The target was a bacterial phosphoribosyltransferase: MNHKNFEEVIQRFREIDIPETFDMIVAIANGGIVPAGILAQRFGLEVHLLKINWRDTKQQPKYDNPKLLAPIDFEYRGRSILLVEDRVKSGTTLKYAMELLKEAKSIKTFAVNGKADYSLYDEACFIFPWIV

The starting design was a 94-residue minibinder: SKKELKEELKDTYKLAFNIFKLFAATPEDKKEVKKAAKEAKGLDGKGIKKLLKKVAKKVVKGLDKEAKKLFKNFVKLAFKAIDDLIDLIDAADN

Co-folded model of the target and the binder:
């Protein structure tokens, strides 16, 4: 499986154009924690955790469907959200998260790899430097 | 289930130790992180947090200003995730 080193991924974060603002960042834990932390520094925003678990550490489904593991513990209604995940394949997790947050003013999605409103990469599966 | 939550906790603190290893500035600090990751296997959630805080303090001392800021963001998020899982595991007992 292909690797990307941390410096090259950080450079992609620096290069990506996100020409809008948000009220908050929501990270889909655990995969979204690292990319959200980087984006939080860039935007000067607080990050909140949405505890959805779909896959184990080997990127295989743990459950038939996405599952909310903990109640939402932050106020999101009427706010603009940047929703962050590390890897998007089918988009099922993002779709589930967007439904949970449907009372937000707006939701834009960010992925390190895969299809989203903003993506660093959209290519074959590779190992993130913070996973290995 | 409680078993699933404990597995999520294990994955979460492993992520935290991986982050510490990425940021550790010296071979000595990287070695300390590896040693701590082994010690974590024998600890409960509270013990894991205490160990993570100890190691994070050592790693952060070796970082420049910009790396410290980014590292602290990751540590804050990882600890939030760990705290939430500990609370869920405790609630499952009650």
């Amino acid at each position: 499986m292909n690797h990307k080193n941390f410096e090259e991924v950080i450079q992609r974060f620096r290069e990506i154009d996100i020409p809008e603002t948000f009220d908050m960042i929501v990270a889909i834990a655990n995969g979204g924690i690292v990319p959200a932390g980087i984006l939080a520094q860039r935007f000067g925003l607080e990050v909140h955790l949405l505890k959805i678990n779909w896959r184990d550490t080997k990127q295989q489904p743990k459950y038939d469907n996405p599952k909310l593991l903990a109640p939402i513990d932050f106020e999101y209604r009427g706010r603009s959200i940047l929703l962050v995940e590390d890897r998007v394949k089918s988009g099922t997790t993002l779709k589930y998260a967007m439904e949970l947050l449907k009372e937000a003013k707006s939701i834009k999605t960010f992925a390190v790899n895969g299809k989203a409103d903003y993506s660093l990469y959209d290519e074959a599966c590779f190992i993130f430097p913070w996973i290995v | 289930s409680k078993k699933e939550l404990k597995e999520e906790l294990k994955d979460t603190y492993k992520l935290a130790f991986n982050i510490f290893k990425l940021f550790a500035a010296t071979p000595e600090d990287k070695k300390e992180v590896k040693k701590a990751a082994k010690e974590a296997k024998g600890l409960d959630g509270k013990g894991i947090k205490k160990l993570l805080k100890k190691v994070a303090k050592k790693v952060v001392k070796g970082l420049d200003k910009e790396a410290k800021k980014l590292f602290k963001n990751f540590v804050k998020l990882a600890f939030k995730a760990i705290d939430d899982l500990i609370d869920l595991i405790d609630a499952a007992d009650n």

The site centred on a hydrophobic stretch of target helix, comprising Ile33, Val34, Gly37 and Ile38. Target Phe6 and Trp130 extended this surface, while target Asn30, Lys51 and Asn53 formed a polar region. The binder lay against the site with its first and fourth helices.

All structures and changes in binding came from computation, not experiment. Each variant was compared with its parent sequence, the best design up to that point. Residues below belong to the binder unless labelled as the target's.

The first variant had valine in place of Glu4 and tyrosine in place of Lys80. Glu4 had hydrogen-bonded to target Tyr63 and paired with target Lys67, while Lys80 had rested on target Leu49 and paired with target Asp73. Predicted binding was much weaker, and no reliable complex emerged. The loss of either salt bridge may have contributed.

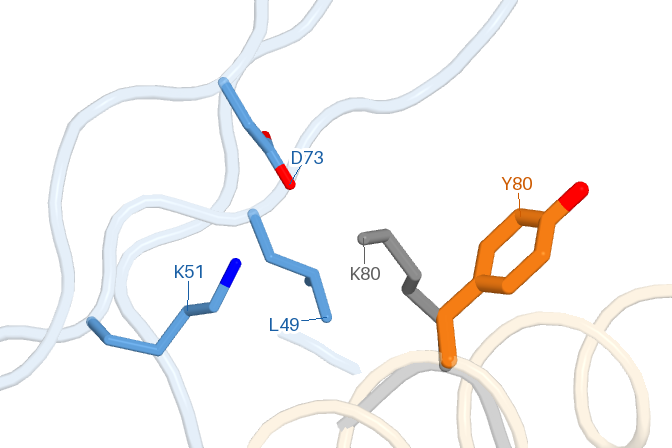
Tyrosine (orange) in place of Lys80 (gray), laid onto the parent's pose, with target Leu49, Lys51 and Asp73 in blue. Throughout, dashed lines are the polar contacts of just the one model drawn; only those that persist from model to model count as bonds in the text.

Next came arginine in place of Lys69, a fourth-helix residue lying against target Gln41. Predicted affinity fell. The charge was conserved, and without a dependable model of the complex the cause remained unclear.

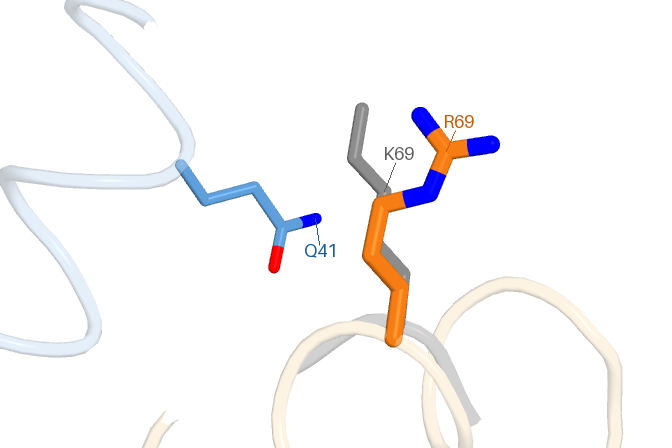
Arginine in place of Lys69, beside target Gln41.

In the first helix, tryptophan in place of Glu7 was combined with glutamine in place of Leu15. Glu7 had only grazed target Lys62, whereas Leu15 had met target Ile33. The predicted effect was negative, and the binder could not be placed with confidence. A polar amide may have been a poor partner for that isoleucine, although the tryptophan could also have been responsible.

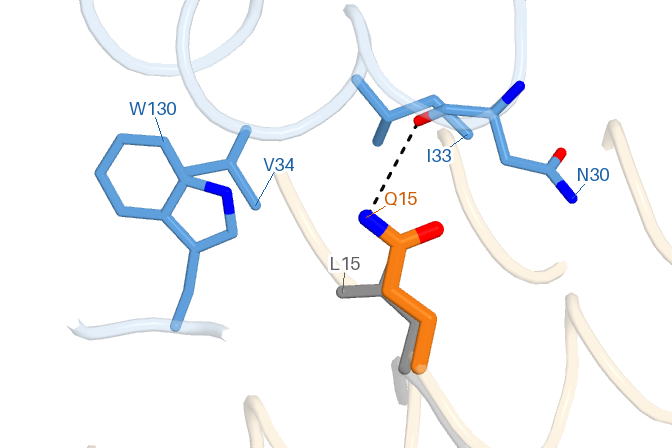
Glutamine in place of Leu15, with target Asn30, Ile33, Val34 and Trp130.

Another variant carried leucine in place of Glu32, in the second helix, and aspartate in place of Leu85, in the fourth. Neither original residue had touched the target consistently. This variant was predicted to bind much more tightly. Asp85 formed a salt bridge with target Lys51, while Leu32 made no lasting contact. A polar side chain probably suited the lysine's surroundings better than leucine had, but the substitutions were not tested separately. Both entered the parent sequence.

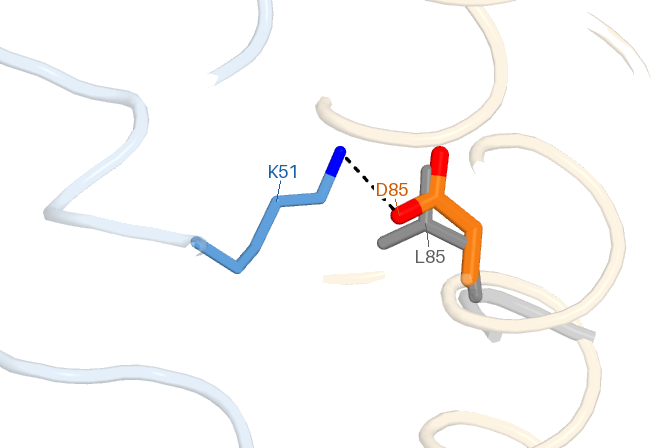
Aspartate in place of Leu85, beside target Lys51.

Valine in place of Leu70 was then paired with aspartate in place of Lys80. Leu70 had contacted target Ile38 and Gln41, and Lys80 target Leu49 and Asp73. Predicted affinity fell sharply, leaving no trustworthy binding geometry. Valine may have been too short, and the new aspartate may have repelled target Asp73.

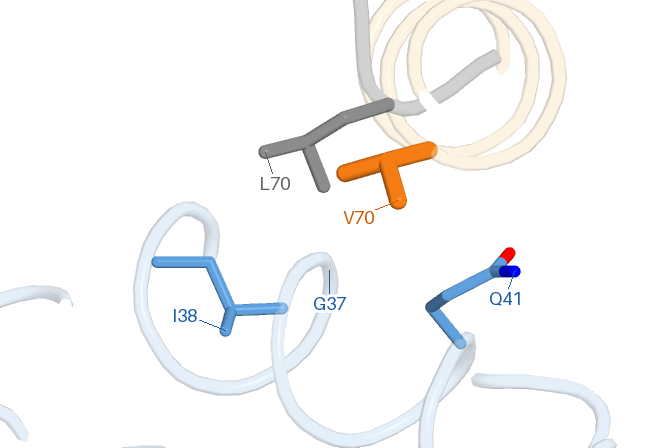
Valine in place of Leu70, with target Gly37, Ile38 and Gln41.

Alanine in place of Leu70 was tested alone, altering the same contact with target Ile38 and Gln41. Predicted binding was much weaker. No convincing complex was obtained, but the result suggested that a methyl group could not supply the packing needed here.

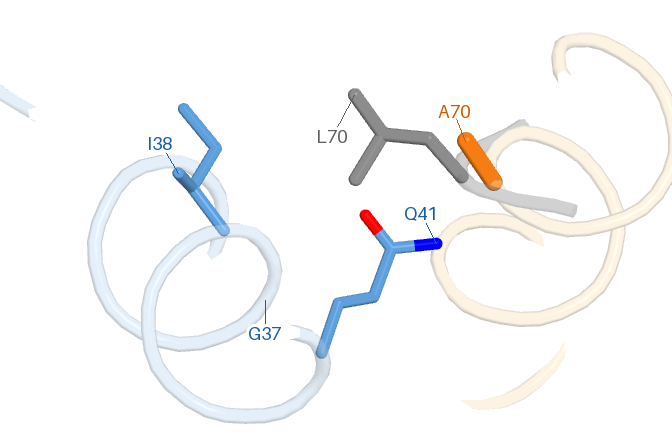
Alanine in place of Leu70, with target Gly37, Ile38 and Gln41.

The next variant had phenylalanine in place of Leu15, which had touched target Asn30 and Ile33, and arginine in place of Lys69, beside target Gln41. It was predicted to bind more weakly. The ring additionally reached target Val34, Trp130 and Ile131. Arg69 stayed against target Gln41, but Leu70 lost its packing and backbone hydrogen bond there. Accommodating the ring may have shifted the binder.

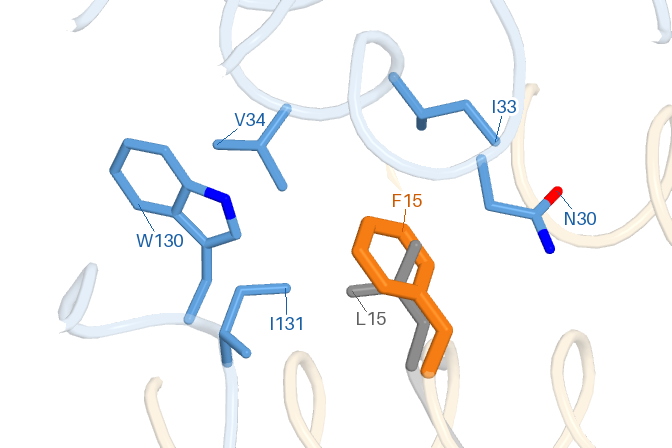
Phenylalanine in place of Leu15, with target Ile33, Val34, Trp130 and Ile131.

Tryptophan in place of Glu4 accompanied phenylalanine in place of Leu22. In this parent, Glu4 had no stable partner, and Leu22 lay against target Phe6 and Trp130. The predicted effect was strongly negative. Trp4 reached target Lys62, and Phe22 met target Pro129 and Trp130, but neither Phe22 nor Phe23 rested on target Phe6. Disruption of that hydrophobic cluster was a plausible cause.

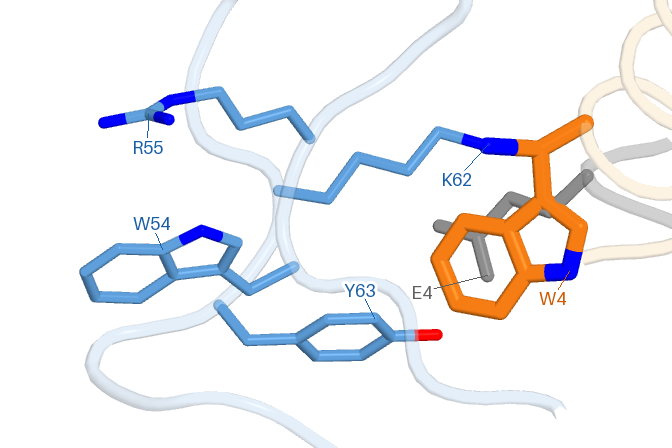
Tryptophan in place of Glu4, with target Lys62 and Tyr63.

Glutamine in place of Leu22 was tried with threonine in place of Ala81. Leu22 had engaged target Phe6 and Trp130, while Ala81 had lightly brushed target Asn30, Ile33, Leu49 and Lys51. Predicted affinity fell steeply, and the binder's placement became uncertain. Either polarity among the aromatic rings or crowding at position 81 could have been responsible.

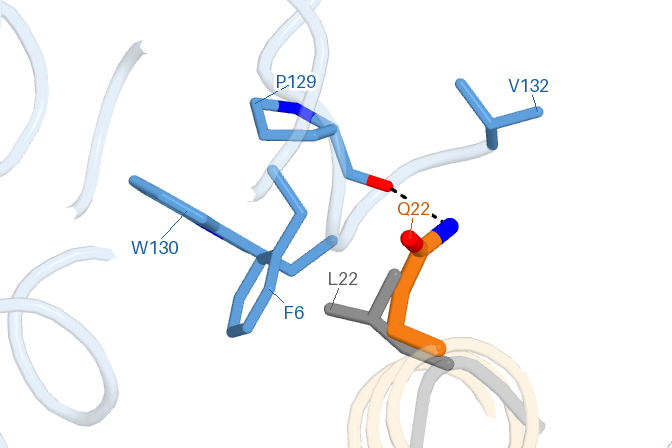
Glutamine in place of Leu22, with target Phe6, Pro129 and Trp130.

Histidine in place of Thr12 came with tyrosine in place of Asp85. Thr12 had hydrogen-bonded to target Asn30, and Asp85 had paired with target Lys51. Predicted binding was much weaker, with no reliable structure to inspect. The bulkier histidine may have failed to reproduce threonine's close hydrogen bond, though this pair could not establish that.

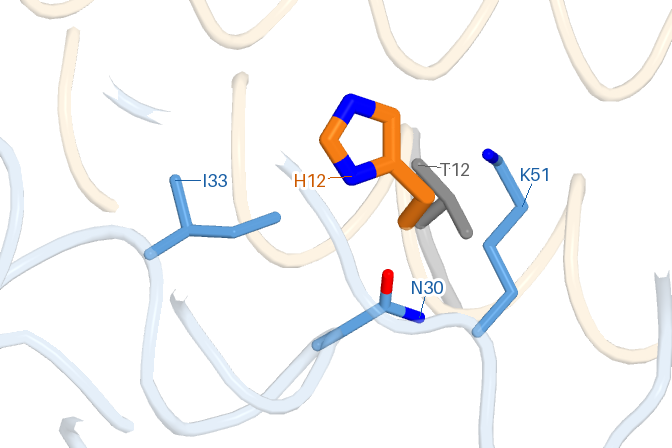
Histidine in place of Thr12, with target Asn30, Ile33 and Lys51.

A further variant combined isoleucine in place of Glu4, which lacked a consistent contact, with threonine in place of Ala81, which just reached the surface around target Ile33. It was predicted to bind far more weakly. Ile4 met target Tyr63 and Thr81 met target Ile33, but Thr12 and Leu15 lost their packing against target Asn30 and Ile33, respectively. Extra bulk at position 81 may have displaced the first helix.

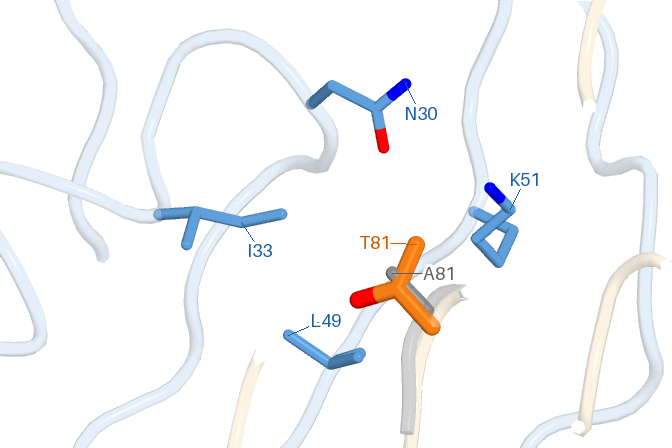
Threonine in place of Ala81, with target Asn30, Ile33, Leu49 and Lys51.

Aspartate in place of Ala81, at that same lightly touching position, was joined by isoleucine in place of Leu88, which had rested on target Leu69 and Ala70. Predicted affinity fell greatly. Ile88 preserved those contacts, and Asp81 met target Ile33 and Leu49 and formed a salt bridge with target Lys51. However, Thr12 and Leu15 again lost their packing, suggesting that even a complementary charge could not compensate for crowding.

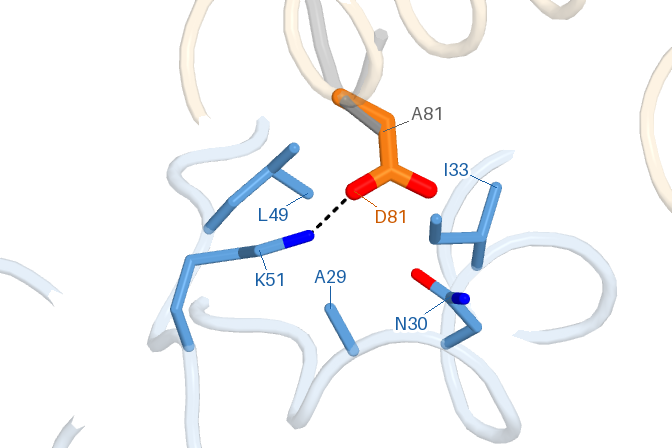
Aspartate in place of Ala81, with target Ile33, Leu49 and Lys51.

Isoleucine in place of Phe74 changed a fourth-helix residue that had covered target Val34, Gly37 and Ile38. Predicted affinity rose substantially. Ile74 retained contact with target Val34 and Gly37, and Leu77 shifted from target Ile33 to target Ala36. Because glycine has no side chain, helices can approach closely there, and the smaller isoleucine probably allowed a snugger fit. This variant became the parent sequence.

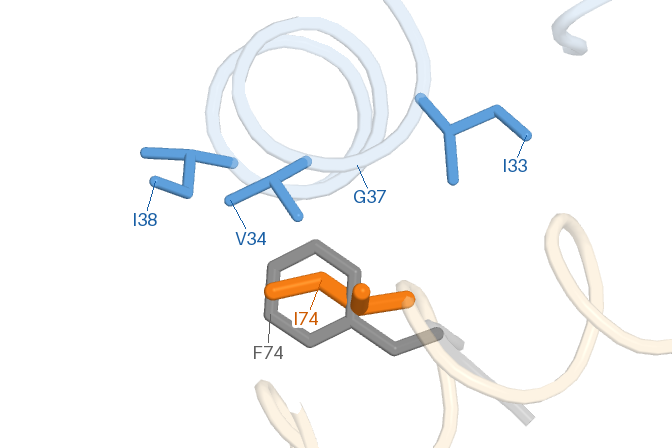
Isoleucine in place of Phe74, with target Val34, Gly37 and Ile38.

Isoleucine in place of Leu22 was next combined with methionine in place of Ala78. Leu22 had contacted target Phe6, Pro129 and Trp130, while Ala78 had scarcely reached target Ile33. The predicted effect was negative. Ile22 lost target Pro129, and Met78 and Leu77 took over from Leu15 against target Ile33. Either rearrangement may have loosened the first helix.

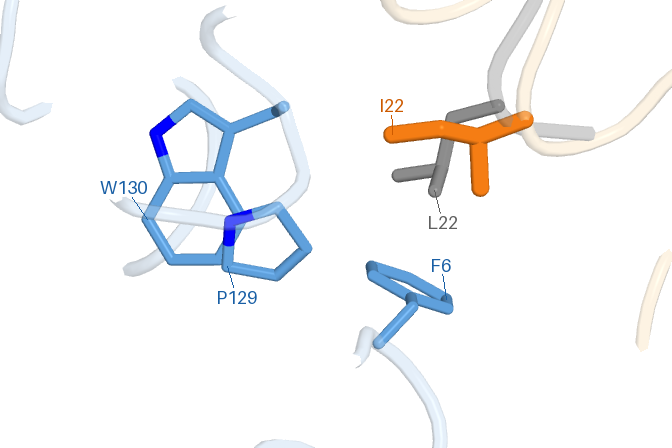
Isoleucine in place of Leu22, with target Phe6, Pro129 and Trp130.

Arginine in place of Leu22, in the same hydrophobic cluster, was paired with tyrosine in place of Ala81, which had skimmed target Asn30, Ile33 and Leu49. Predicted binding was far weaker. Arg22 kept target Phe6 and hydrogen-bonded to the backbone of target Pro129, but left target Trp130. Tyr81 spread as far as target Lys51, which lost its salt bridge with Glu8. The new contacts apparently cost more than they contributed.

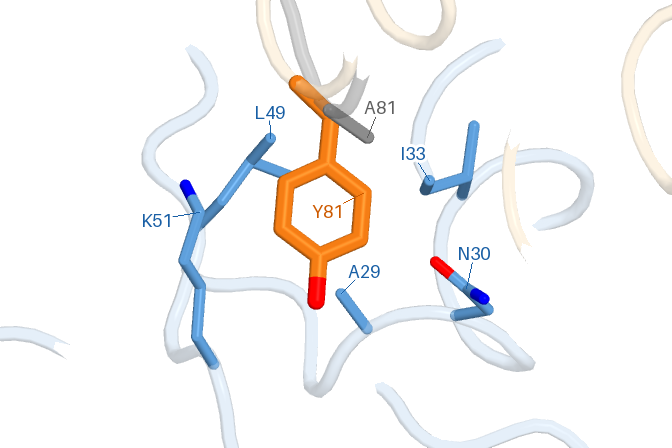
Tyrosine in place of Ala81, with target Asn30, Ile33, Leu49 and Lys51.

Tryptophan in place of Ile74 altered the contact with target Val34 and Gly37. The predicted effect was strongly negative. The indole also reached target Phe6 and Ile38 and hydrogen-bonded to the backbone of target Val34, but the first helix lost contacts with target Asn53, Thr57 and Pro129. The large ring probably acted as a wedge.

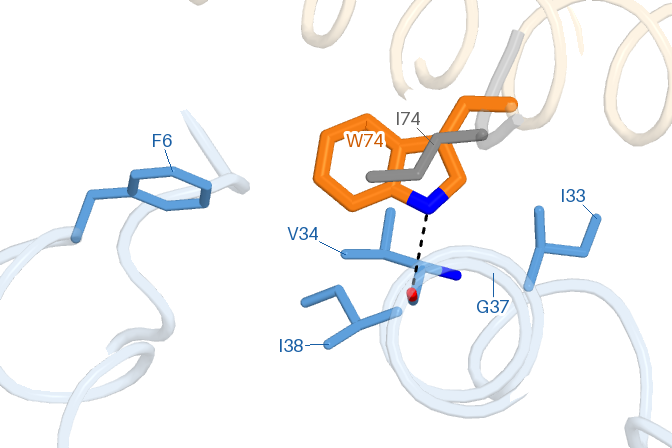
Tryptophan in place of Ile74, with target Phe6, Val34, Gly37 and Ile38.

Isoleucine in place of Leu70 followed. The leucine had lain against target Ile38, with a backbone hydrogen bond to target Gln41. Predicted binding was essentially unchanged, and the parent was retained. Ile70 touched both target residues, suggesting that hydrophobic size mattered more here than branching.

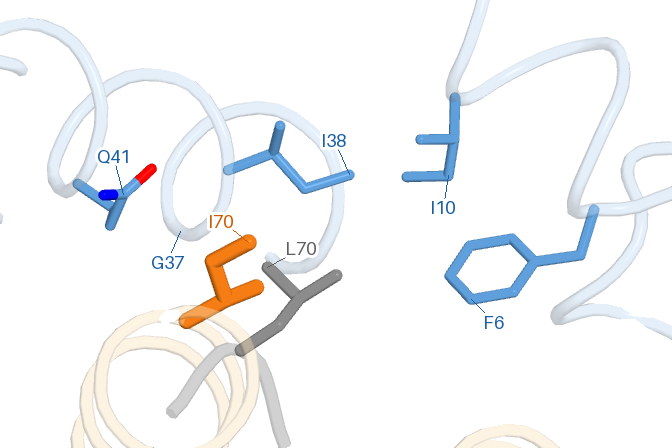
Isoleucine in place of Leu70, with target Gly37, Ile38 and Gln41.

Arginine in place of Lys69 was tested in this parent, where the lysine only grazed target Gln41. Predicted affinity stayed about level, and the substitution was not kept. Arginine made the same marginal contact, so its earlier penalty seemed to depend on the surrounding sequence.

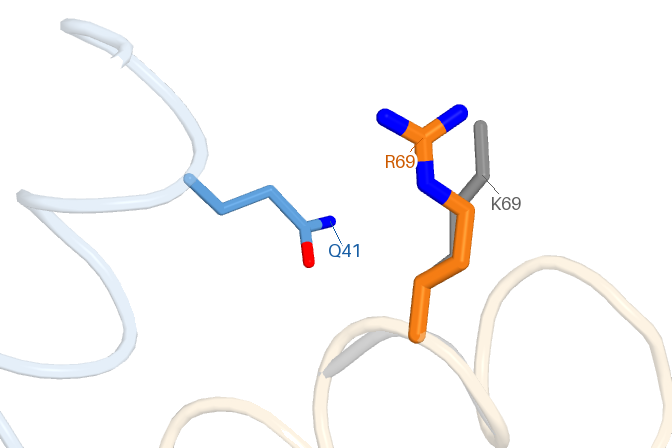
Arginine in place of Lys69, beside target Gln41.

Tyrosine in place of Asp85, the salt-bridge partner of target Lys51, was examined alone. The predicted effect was roughly neutral, and aspartate stayed. Tyr85 lay against that lysine and hydrogen-bonded to target Asn30, while Asp84 replaced Glu8 in pairing with the lysine. These exchanges probably balanced out, which also pointed toward His12 as the liability in the earlier pair.

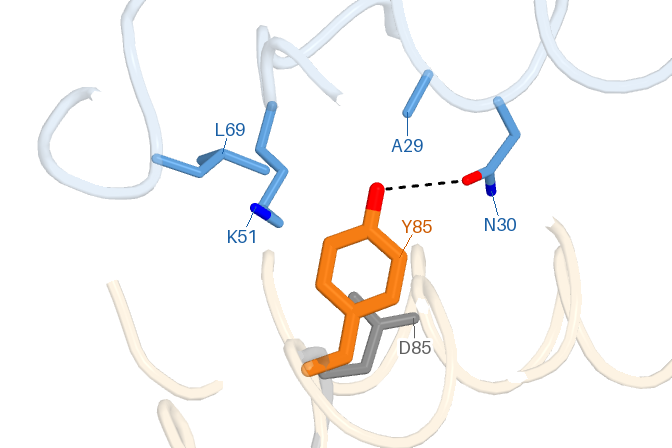
Tyrosine in place of Asp85, with target Asn30 and Lys51.

The best design carried leucine in place of Glu32, isoleucine in place of Phe74 and aspartate in place of Leu85. Its interface was modelled confidently, and it was predicted to bind much more tightly than the starting design. Its sequence was: SKKELKEELKDTYKLAFNIFKLFAATPEDKKLVKKAAKEAKGLDGKGIKKLLKKVAKKVVKGLDKEAKKLFKNIVKLAFKAIDDDIDLIDAADN

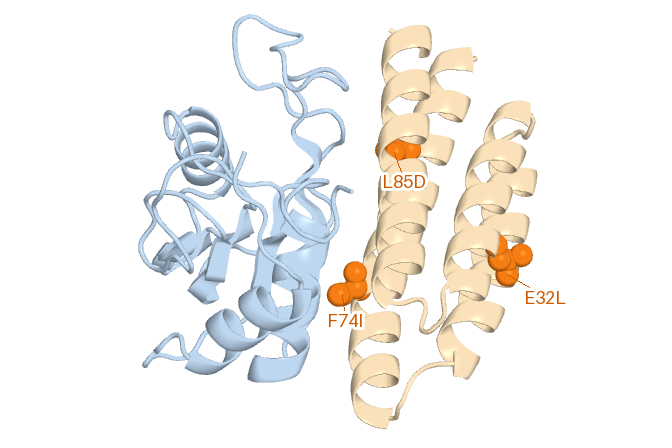
The final complex, with the target pale blue, the binder pale orange and the substituted side chains as orange spheres.

Overall, the predictions favored medium-sized aliphatic side chains along the target helix: Leu15 against target Ile33, Ile74 against target Val34 and Gly37, and leucine or isoleucine at position 70 against target Ile38. Leu22 engaged target Phe6, Pro129 and Trp130, while Ile19, Phe23 and Leu77 added packing but were never varied. In the polar region, the favored design placed Glu8 and Thr12 at target Asn30, with Glu8 also reaching target Lys51 and Asn53, and position 85 accepted aspartate or tyrosine.

The predictions argued against aromatic bulk at position 74 and a short side chain at position 70. Every variant that enlarged Ala81 or replaced Leu15 or Leu22 also had weaker predicted binding, although each carried a second substitution. Added contacts were often a poor bargain when they displaced those of the first helix.